The target is TrbC, a pilin assembly protein of the type-F conjugative transfer system in Gammaproteobacteria, and the binder is a nanobody. Every structure and binding outcome here comes from prediction, not measurement.

Target sequence: MKKLFLAILISLSTSFSYADNETESLNMEQNKNELAYFLSSSIPEKTLASLIKAAENQGVPVYFNGLIDDSVDKTAKYMLYLVQKYKIQGVEIDPNRFEYYGVKAVPALVKRCGEAFDIIYGSGSILQSLSIIDSEGDCRYEK

Starting nanobody: QVQLQESGGGLVQAGGSLRLSCAASGNTKSTYFMGWYRQAPGKEREFVAAILSSGSTDYADSVKGRFTISRDNAKNTVYLQMNSLKPEDTAVYYCASGFPAYWGQGTQVTVSS

Modelled complex:
């Protein structure tokens, strides 16, 4: 059956990731509690600036997965433009946080509590997302 | 929560050199980007140079070949070596962390002809 052969191929893919593991697995902090907001430059400019400002007002750090077009120059220029036009704080780039939390889409809000975390995707506000986590999430007992 | 403190600015003759330093403190362990920006009188702030956590560097076209960014991770300090300075390099130079998430207060560089 074709599905059984796909299961065998999945086990082979785990050995492939072994080669890069040491560098990428080192980078999560011993900090057991955090909030993190994940965004991308693919979000239209006005919406992106509004979301960054909302995160700034809640004291939640904003992360991008990588550089715009793999270019430091383009990324630095675009972000400086946003910071000056919309009077916002900039962002960090942290692909290791994206990998650790398994972030699949943006916007995404993460609340980490020790070794566990909750992640919520989509257009809800940070406060709405935290309310959902605080009622239904694994982190609902972390205040 | 990164605090940045620049030093090393001053007055220099055209063709001369300066070395700027940026000491970082606070939560610096996961900083992907450290860099320098500058703002000349009457102009908008512009990108100058960056060093990534990988050690990779990038520069604005106007400073390539003359400026070199480096860092000492043990001291949490980033340096900008500025050679062959021109009057056009006169500006307040700002250290930044992130894109940019945190700024220093700036250090004045004046290049006299």
């Amino acid at each position: 059956m074709k599905k059984l052969f796909l299961a065998i191929l999945i086990s082979l893919s785990t050995s492939f990731s072994y080669a890069d593991n040491e560098t990428e697995s080192l980078n999560m902090e011993q900090n057991k509690n955090e909030l993190a907001y994940f965004l991308s430059s693919s979000i239209p400019e006005k919406t992106l600036a509004s979301l960054i400002k909302a995160a700034e007002n809640q004291g939640v750090p904003v992360y991008f997965n990588g550089l715009i077009d793999d270019s430091v120059d383009k990324t630095a220029k675009y972000m400086l433009y946003l910071v000056q036009k919309y009077k916002i704080q900039g962002v960090e780039i942290d692909p290791n946080r994206f990998e650790y939390y398994g972030v699949k889409a943006v916007p995404a809000l993460v609340k980490r509590c020790g070794e566990a975390f909750d992640i919520i995707y989509g257009s809800g506000s940070i406060l709405q997302s935290l309310s959902i986590i605080d009622s239904e999430g694994d982190c609902r007992y972390e205040k | 929560q990164v605090q940045l403190q620049e030093s090393g600015g001053g007055l220099v003759q055209a063709g001369g050199s300066l070395r700027l330093s940026c000491a970082a403190s606070g939560n610096t362990k996961s900083t992907y980007f450290m860099g320098w920006y500058r703002q000349a009188p009457g102009k908008e702030r512009e990108f100058v140079a960056a060093i990534l956590s990988s050690g990779s560097t990038d520069y604005a076209d106007s400073v390539k070949g003359r400026f070199t960014i480096s860092r000492d991770n043990a001291k949490n300090t980033v340096y900008l070596q500025m050679n062959s300075l021109k009057p056009e390099d006169t500006a307040v130079y700002y250290c930044a962390s992130g894109f940019p998430a945190y700024w220093g207060q700036g250090t004045q560089v004046t290049v006299s002809s």

Numbering runs sequentially along each chain, without an antibody scheme. The nanobody's CDR3 loop starts out lying along a target strand, with F99 and P100 making backbone hydrogen bonds to target V91 and G90. The F99 ring rests among target L67, T75, A76, M79 and I93. Along the neighbouring helix, binder F33, F47, L52 and D58 meet target V72, while binder Y37, R45 and W103 cover target L80.

Round 1. Is F33Y/P100G predicted to undermine what the starting design does well?

Result: No, it builds on it considerably. Binder Y33 in CDR1 reaches target L67 and I93, where phenylalanine met V72. G100 gives up proline's contact with target V83 but keeps the backbone bond to G90, and binder G98 gains one to target E92. Glycine may let CDR3 settle against the strand, though neither substitution is tested alone. This variant becomes the current lead.

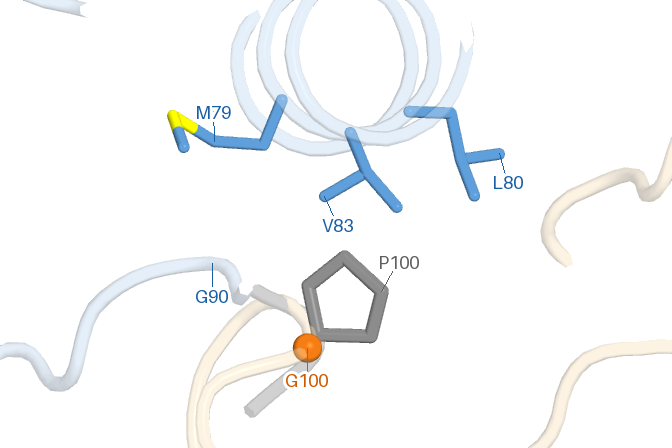
P100G beside target M79, L80, V83 and G90, with the old side chain gray, the new one orange and target residues blue. In every panel, a dashed line is a polar contact in that particular model; the discussion ignores those that don't recur across predictions.

Round 2. What verdict describes the predicted binding consequence of G98R/G100D?

Result: Decline, and a steep one. Binder R98 lies against target E92 and bonds to the G90 backbone, but D100 loses its own bond there. The nanobody shifts, and its Y33 leaves target L67 and I93. This stretch of CDR3 may have little room for side chains.

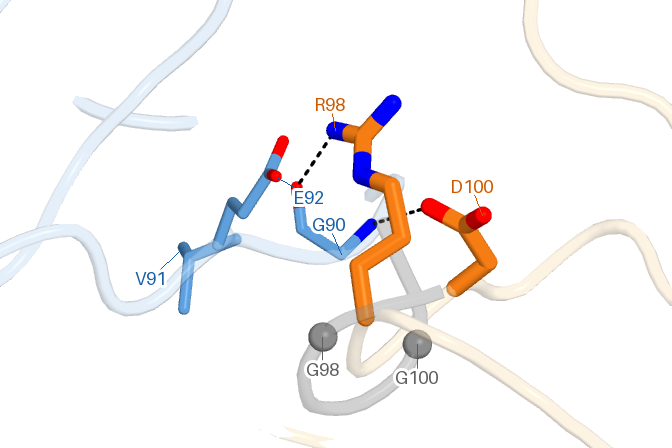
G98R/G100D with target G90, V91 and E92.

Round 3. How does G98M/F99L/G100P compare with the current lead?

Result: It probably underperforms by a wide margin. The model cannot place it reliably, so there are no new contacts to read. All three altered residues had made backbone bonds to the target, so CDR3's fit may be disrupted.

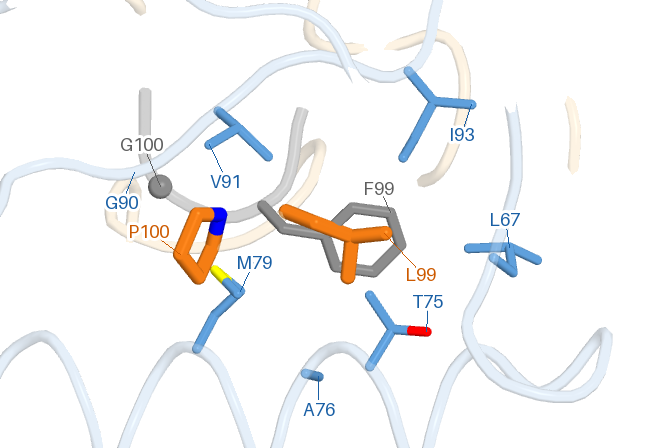
F99L/G100P with target L67, M79, G90, V91 and I93.

Round 4. Is D58M/S97D predicted to be affinity-enhancing, affinity-reducing or neutral?

Result: Strongly affinity-reducing. In CDR2, M58 loses aspartate's contact with target V72. In CDR3, D97 loses serine's hydrogen bond to target E92, plausibly because the carboxylates repel, and the nanobody shifts.

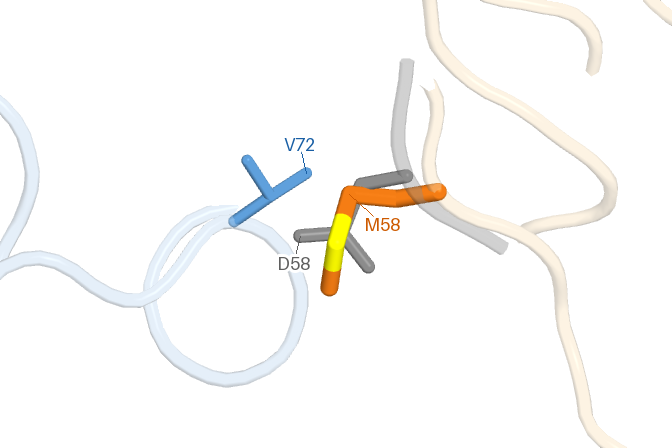
D58M beside target V72.

Round 5. Is T31N/F99W expected to undermine the current lead's hold?

Result: Yes, badly. No reliable placement emerges. Binder T31 only grazed target E92, whereas F99 occupied a largely hydrophobic pocket. Tryptophan may be too bulky there, although T31N could also contribute.

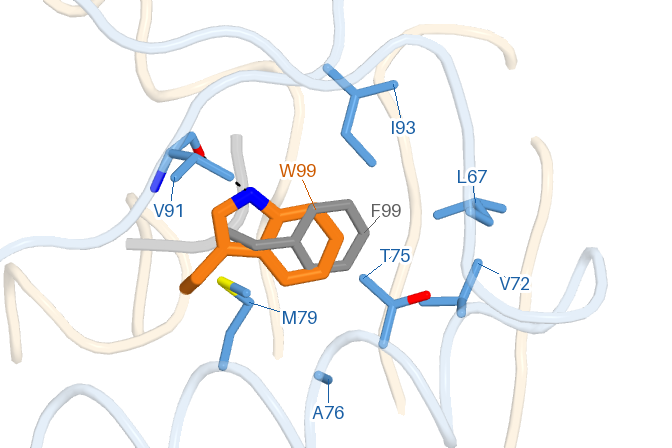
F99W among target L67, T75, A76, M79 and I93.

Round 6. What does N27T/T31N/D58L do to predicted binding?

Result: Decline, again large. Neither new CDR1 residue holds a steady contact, and L58 touches target V72 as aspartate did. Yet the nanobody moves, pulling its Y32 from target P95 and its Y33 from L67 and I93. The altered residues' contacts do not explain why.

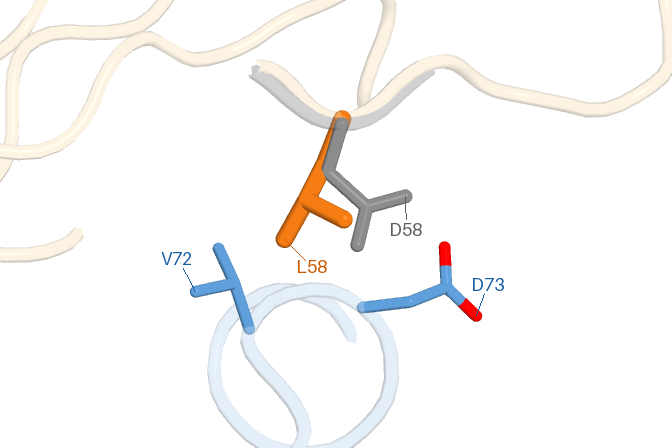
D58L near target V72 and D73, with the old binder laid onto the new pose.

Round 7. How does G98I/F99Y fare against the current lead?

Result: It probably falls far short, and its position on the target is uncertain. Branched isoleucine could crowd the spot where binder G98 bonded to target E92, while tyrosine brings a hydroxyl to the pocket. This round cannot separate the two.

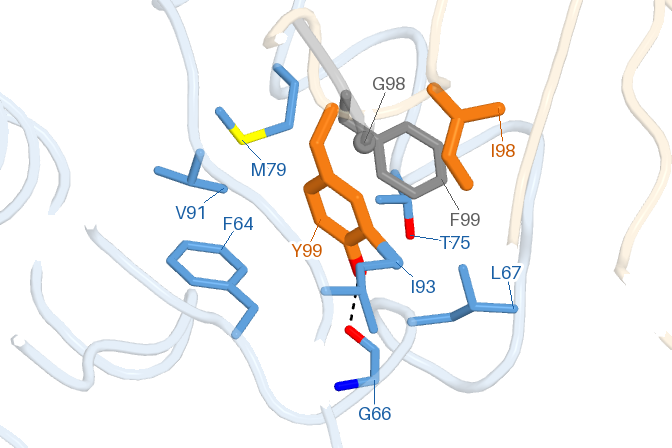
G98I/F99Y with target F64, L67, M79, V91 and I93.

Round 8. Should Y32L/F99E/G100A enhance affinity, reduce it or leave it unchanged?

Result: The prediction is a sharp reduction, with no dependable pose. The variant removes the binder ring that met target P95, adds a methyl group near target G90 and replaces the pocket's phenylalanine with a charge. Burying glutamate among hydrophobic residues would probably be costly.

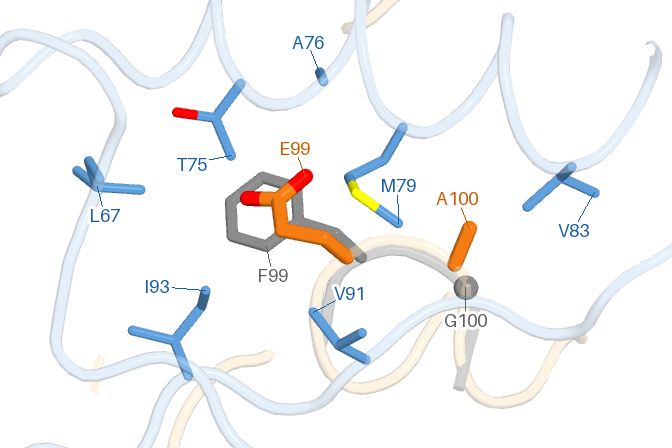
F99E/G100A with target L67, M79, V83, V91 and I93.

Round 9. Does Y33A/S97R/F99Y undermine the current lead's modelled binding?

Result: No, it builds on it. Binder R97 turns serine's hydrogen bond with target E92 into a salt bridge, a plausible source of the gain. Y99 keeps most of the pocket contacts and the bond to target V91, so tyrosine can fit. A33 surrenders target L67 and I93, showing that a ring at 33 is dispensable here. All three substitutions are carried forward.

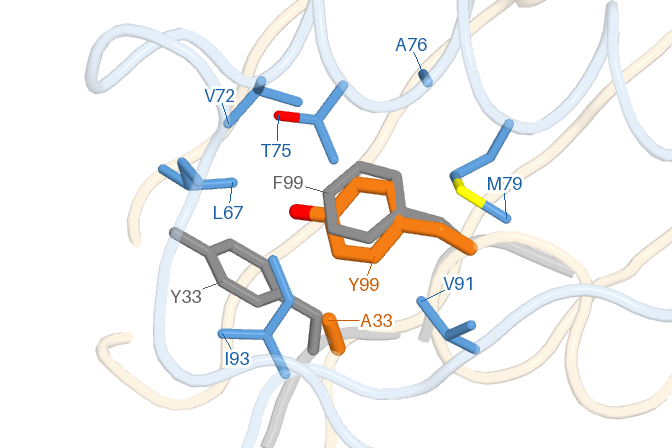
Y33A/F99Y with target L67, V72, M79, V91 and I93.

Round 10. Which word sums up the computed effect of Y32D/G98D/A101I?

Result: Decline, and a severe one. The model settles on no clear pose. Binder Y32 and G98 both sat near target E92, so aspartates there may be repelled. Isoleucine may also crowd target V91, which binder A101 touched.

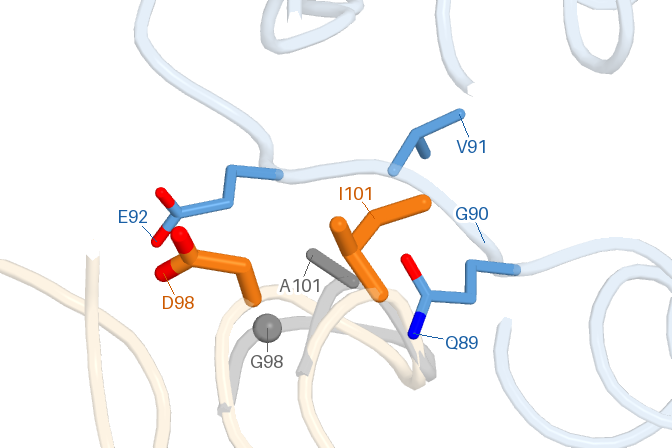
G98D/A101I near target Q89, G90, V91 and E92, with the variant laid onto the earlier design's pose.

Round 11. How does N27G/K29V/S30T measure up to the current lead?

Result: It probably matches it. Binder K29's contact with target Q30 disappears, and none of the new CDR1 residues engages steadily, although binder Y32 picks up target Y63 and D94. These three positions seem peripheral, and the current lead stays.

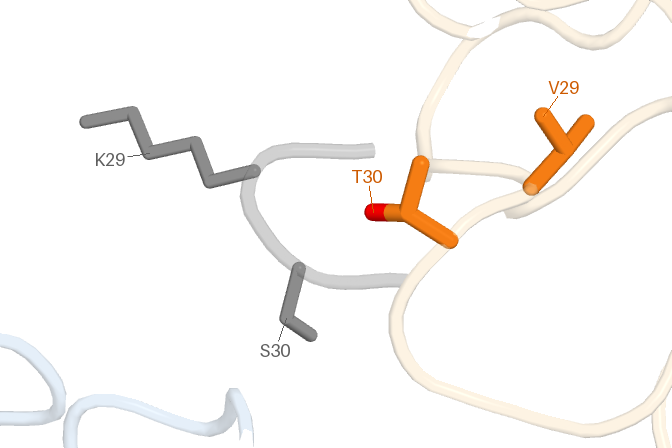
K29V/S30T, with the old binder laid onto the new pose and no target residue close enough to draw.

Round 12. Is Y99V/Y102H expected to enhance affinity, reduce it or be neutral?

Result: It is expected to reduce it. Binder V99 keeps the backbone bond and much of the pocket but no longer reaches target L67. H102, like the tyrosine before it, only brushes the target. An underfilled pocket is the likelier explanation.

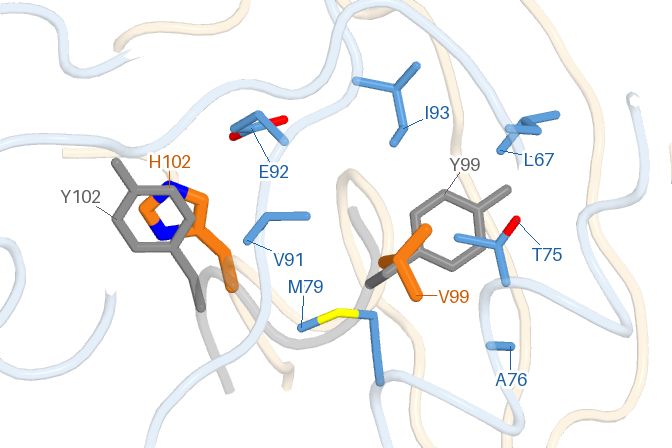
Y99V/Y102H with target L67, M79, V91, E92 and I93.

Round 13. Is R97P/G98A predicted to undermine the current lead?

Result: Yes, heavily, leaving no trustworthy pose. Proline cannot make the salt bridge to target E92 and constrains the backbone, while alanine replaces a flexible glycine beside the target strand. Either could distort CDR3.

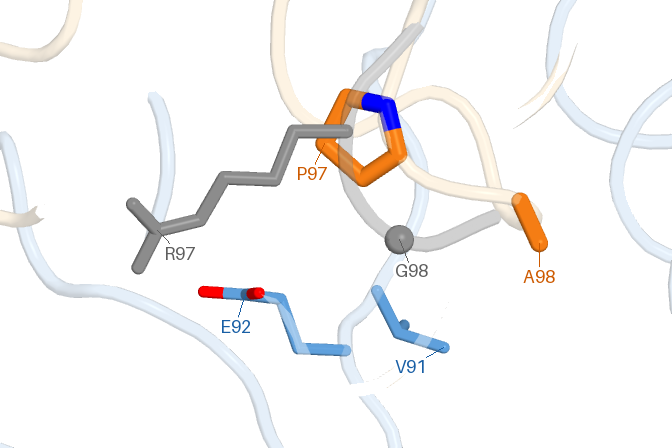
R97P/G98A near target V91 and E92, with the variant laid onto the earlier design's pose.

Round 14. What verdict captures the predicted effect of K29S/L52I/Y99F?

Result: Improvement. Binder S29 drops the contact with target Q30, I52 meets target V72 as leucine did, and F99 keeps tyrosine's contacts. Binder Y32 moves from target E92 to I93, and binder D58 approaches target D73 despite their like charges. Phenylalanine may suit the hydrophobic pocket better, but the contacts do not clearly explain the gain. This variant becomes the current lead.

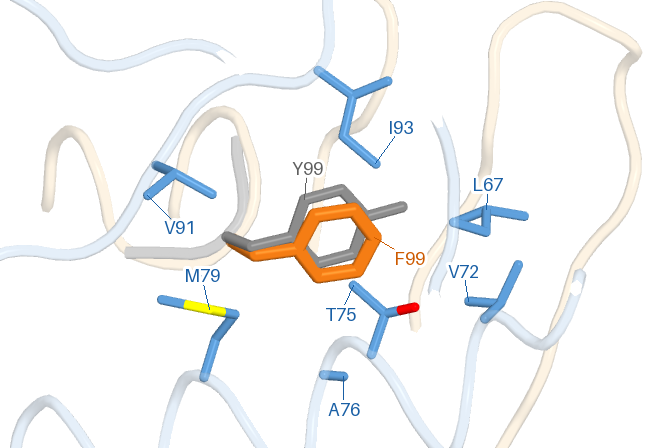
Y99F among target L67, T75, A76, M79 and I93.

Round 15. How does A33Y/R97S/F99L stand against the current lead?

Result: It probably underperforms by far. Binder Y33 regains target I93, but S97 trades the salt bridge with target E92 for a hydrogen bond, and L99 misses target L67 and A76. Binder R45 also lets go of target L80 and Q84. The lead from round 1 also had Y33 and S97, which casts suspicion on leucine.

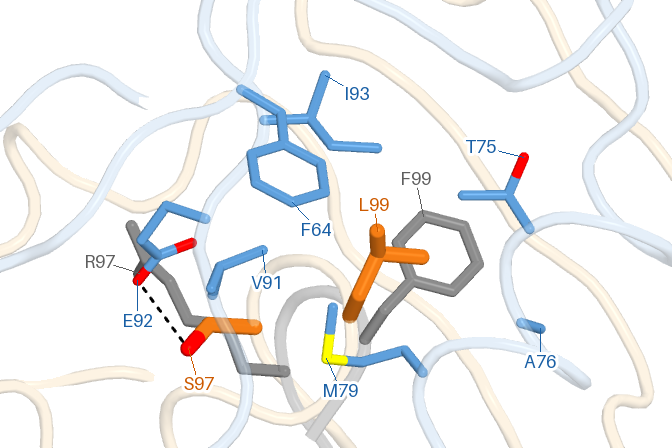
R97S/F99L with target T75, A76, M79, V91, E92 and I93.

The best design overall comes from round 14. It differs from the start by K29S/F33A/L52I/S97R/P100G and is predicted to bind far better, with a confidently modelled interface.

Final nanobody: QVQLQESGGGLVQAGGSLRLSCAASGNTSSTYAMGWYRQAPGKEREFVAAIISSGSTDYADSVKGRFTISRDNAKNTVYLQMNSLKPEDTAVYYCARGFGAYWGQGTQVTVSS

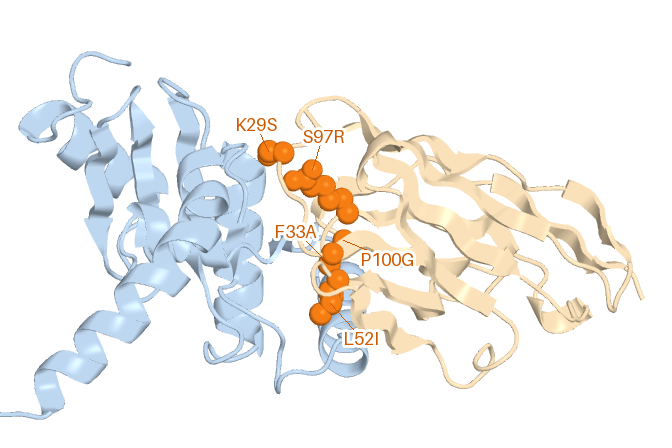
The final complex, with the target pale blue, the binder pale orange and side chains that differ from the start as orange spheres.

The predictions favor a CDR3 that hydrogen-bonds to the backbone of target G90 and V91 and places phenylalanine, or possibly tyrosine, from position 99 among target L67, T75, A76, M79 and I93. They favor glycines on either side of that ring and an arginine at 97 to pair with target E92. Around this core, binder Y32 covers target L67 and I93, binder I52 and D58 meet target V72, and framework Y37, R45 and F47 lie along the helix bearing target A76 and L80.

They disfavor aliphatic, oversized or charged residues at binder position 99, side chains at 98 and 100, acidic groups near target E92, and hydrophobic replacements for binder D58. Since the substitutions always come in combination, these preferences are inferences from recurring patterns.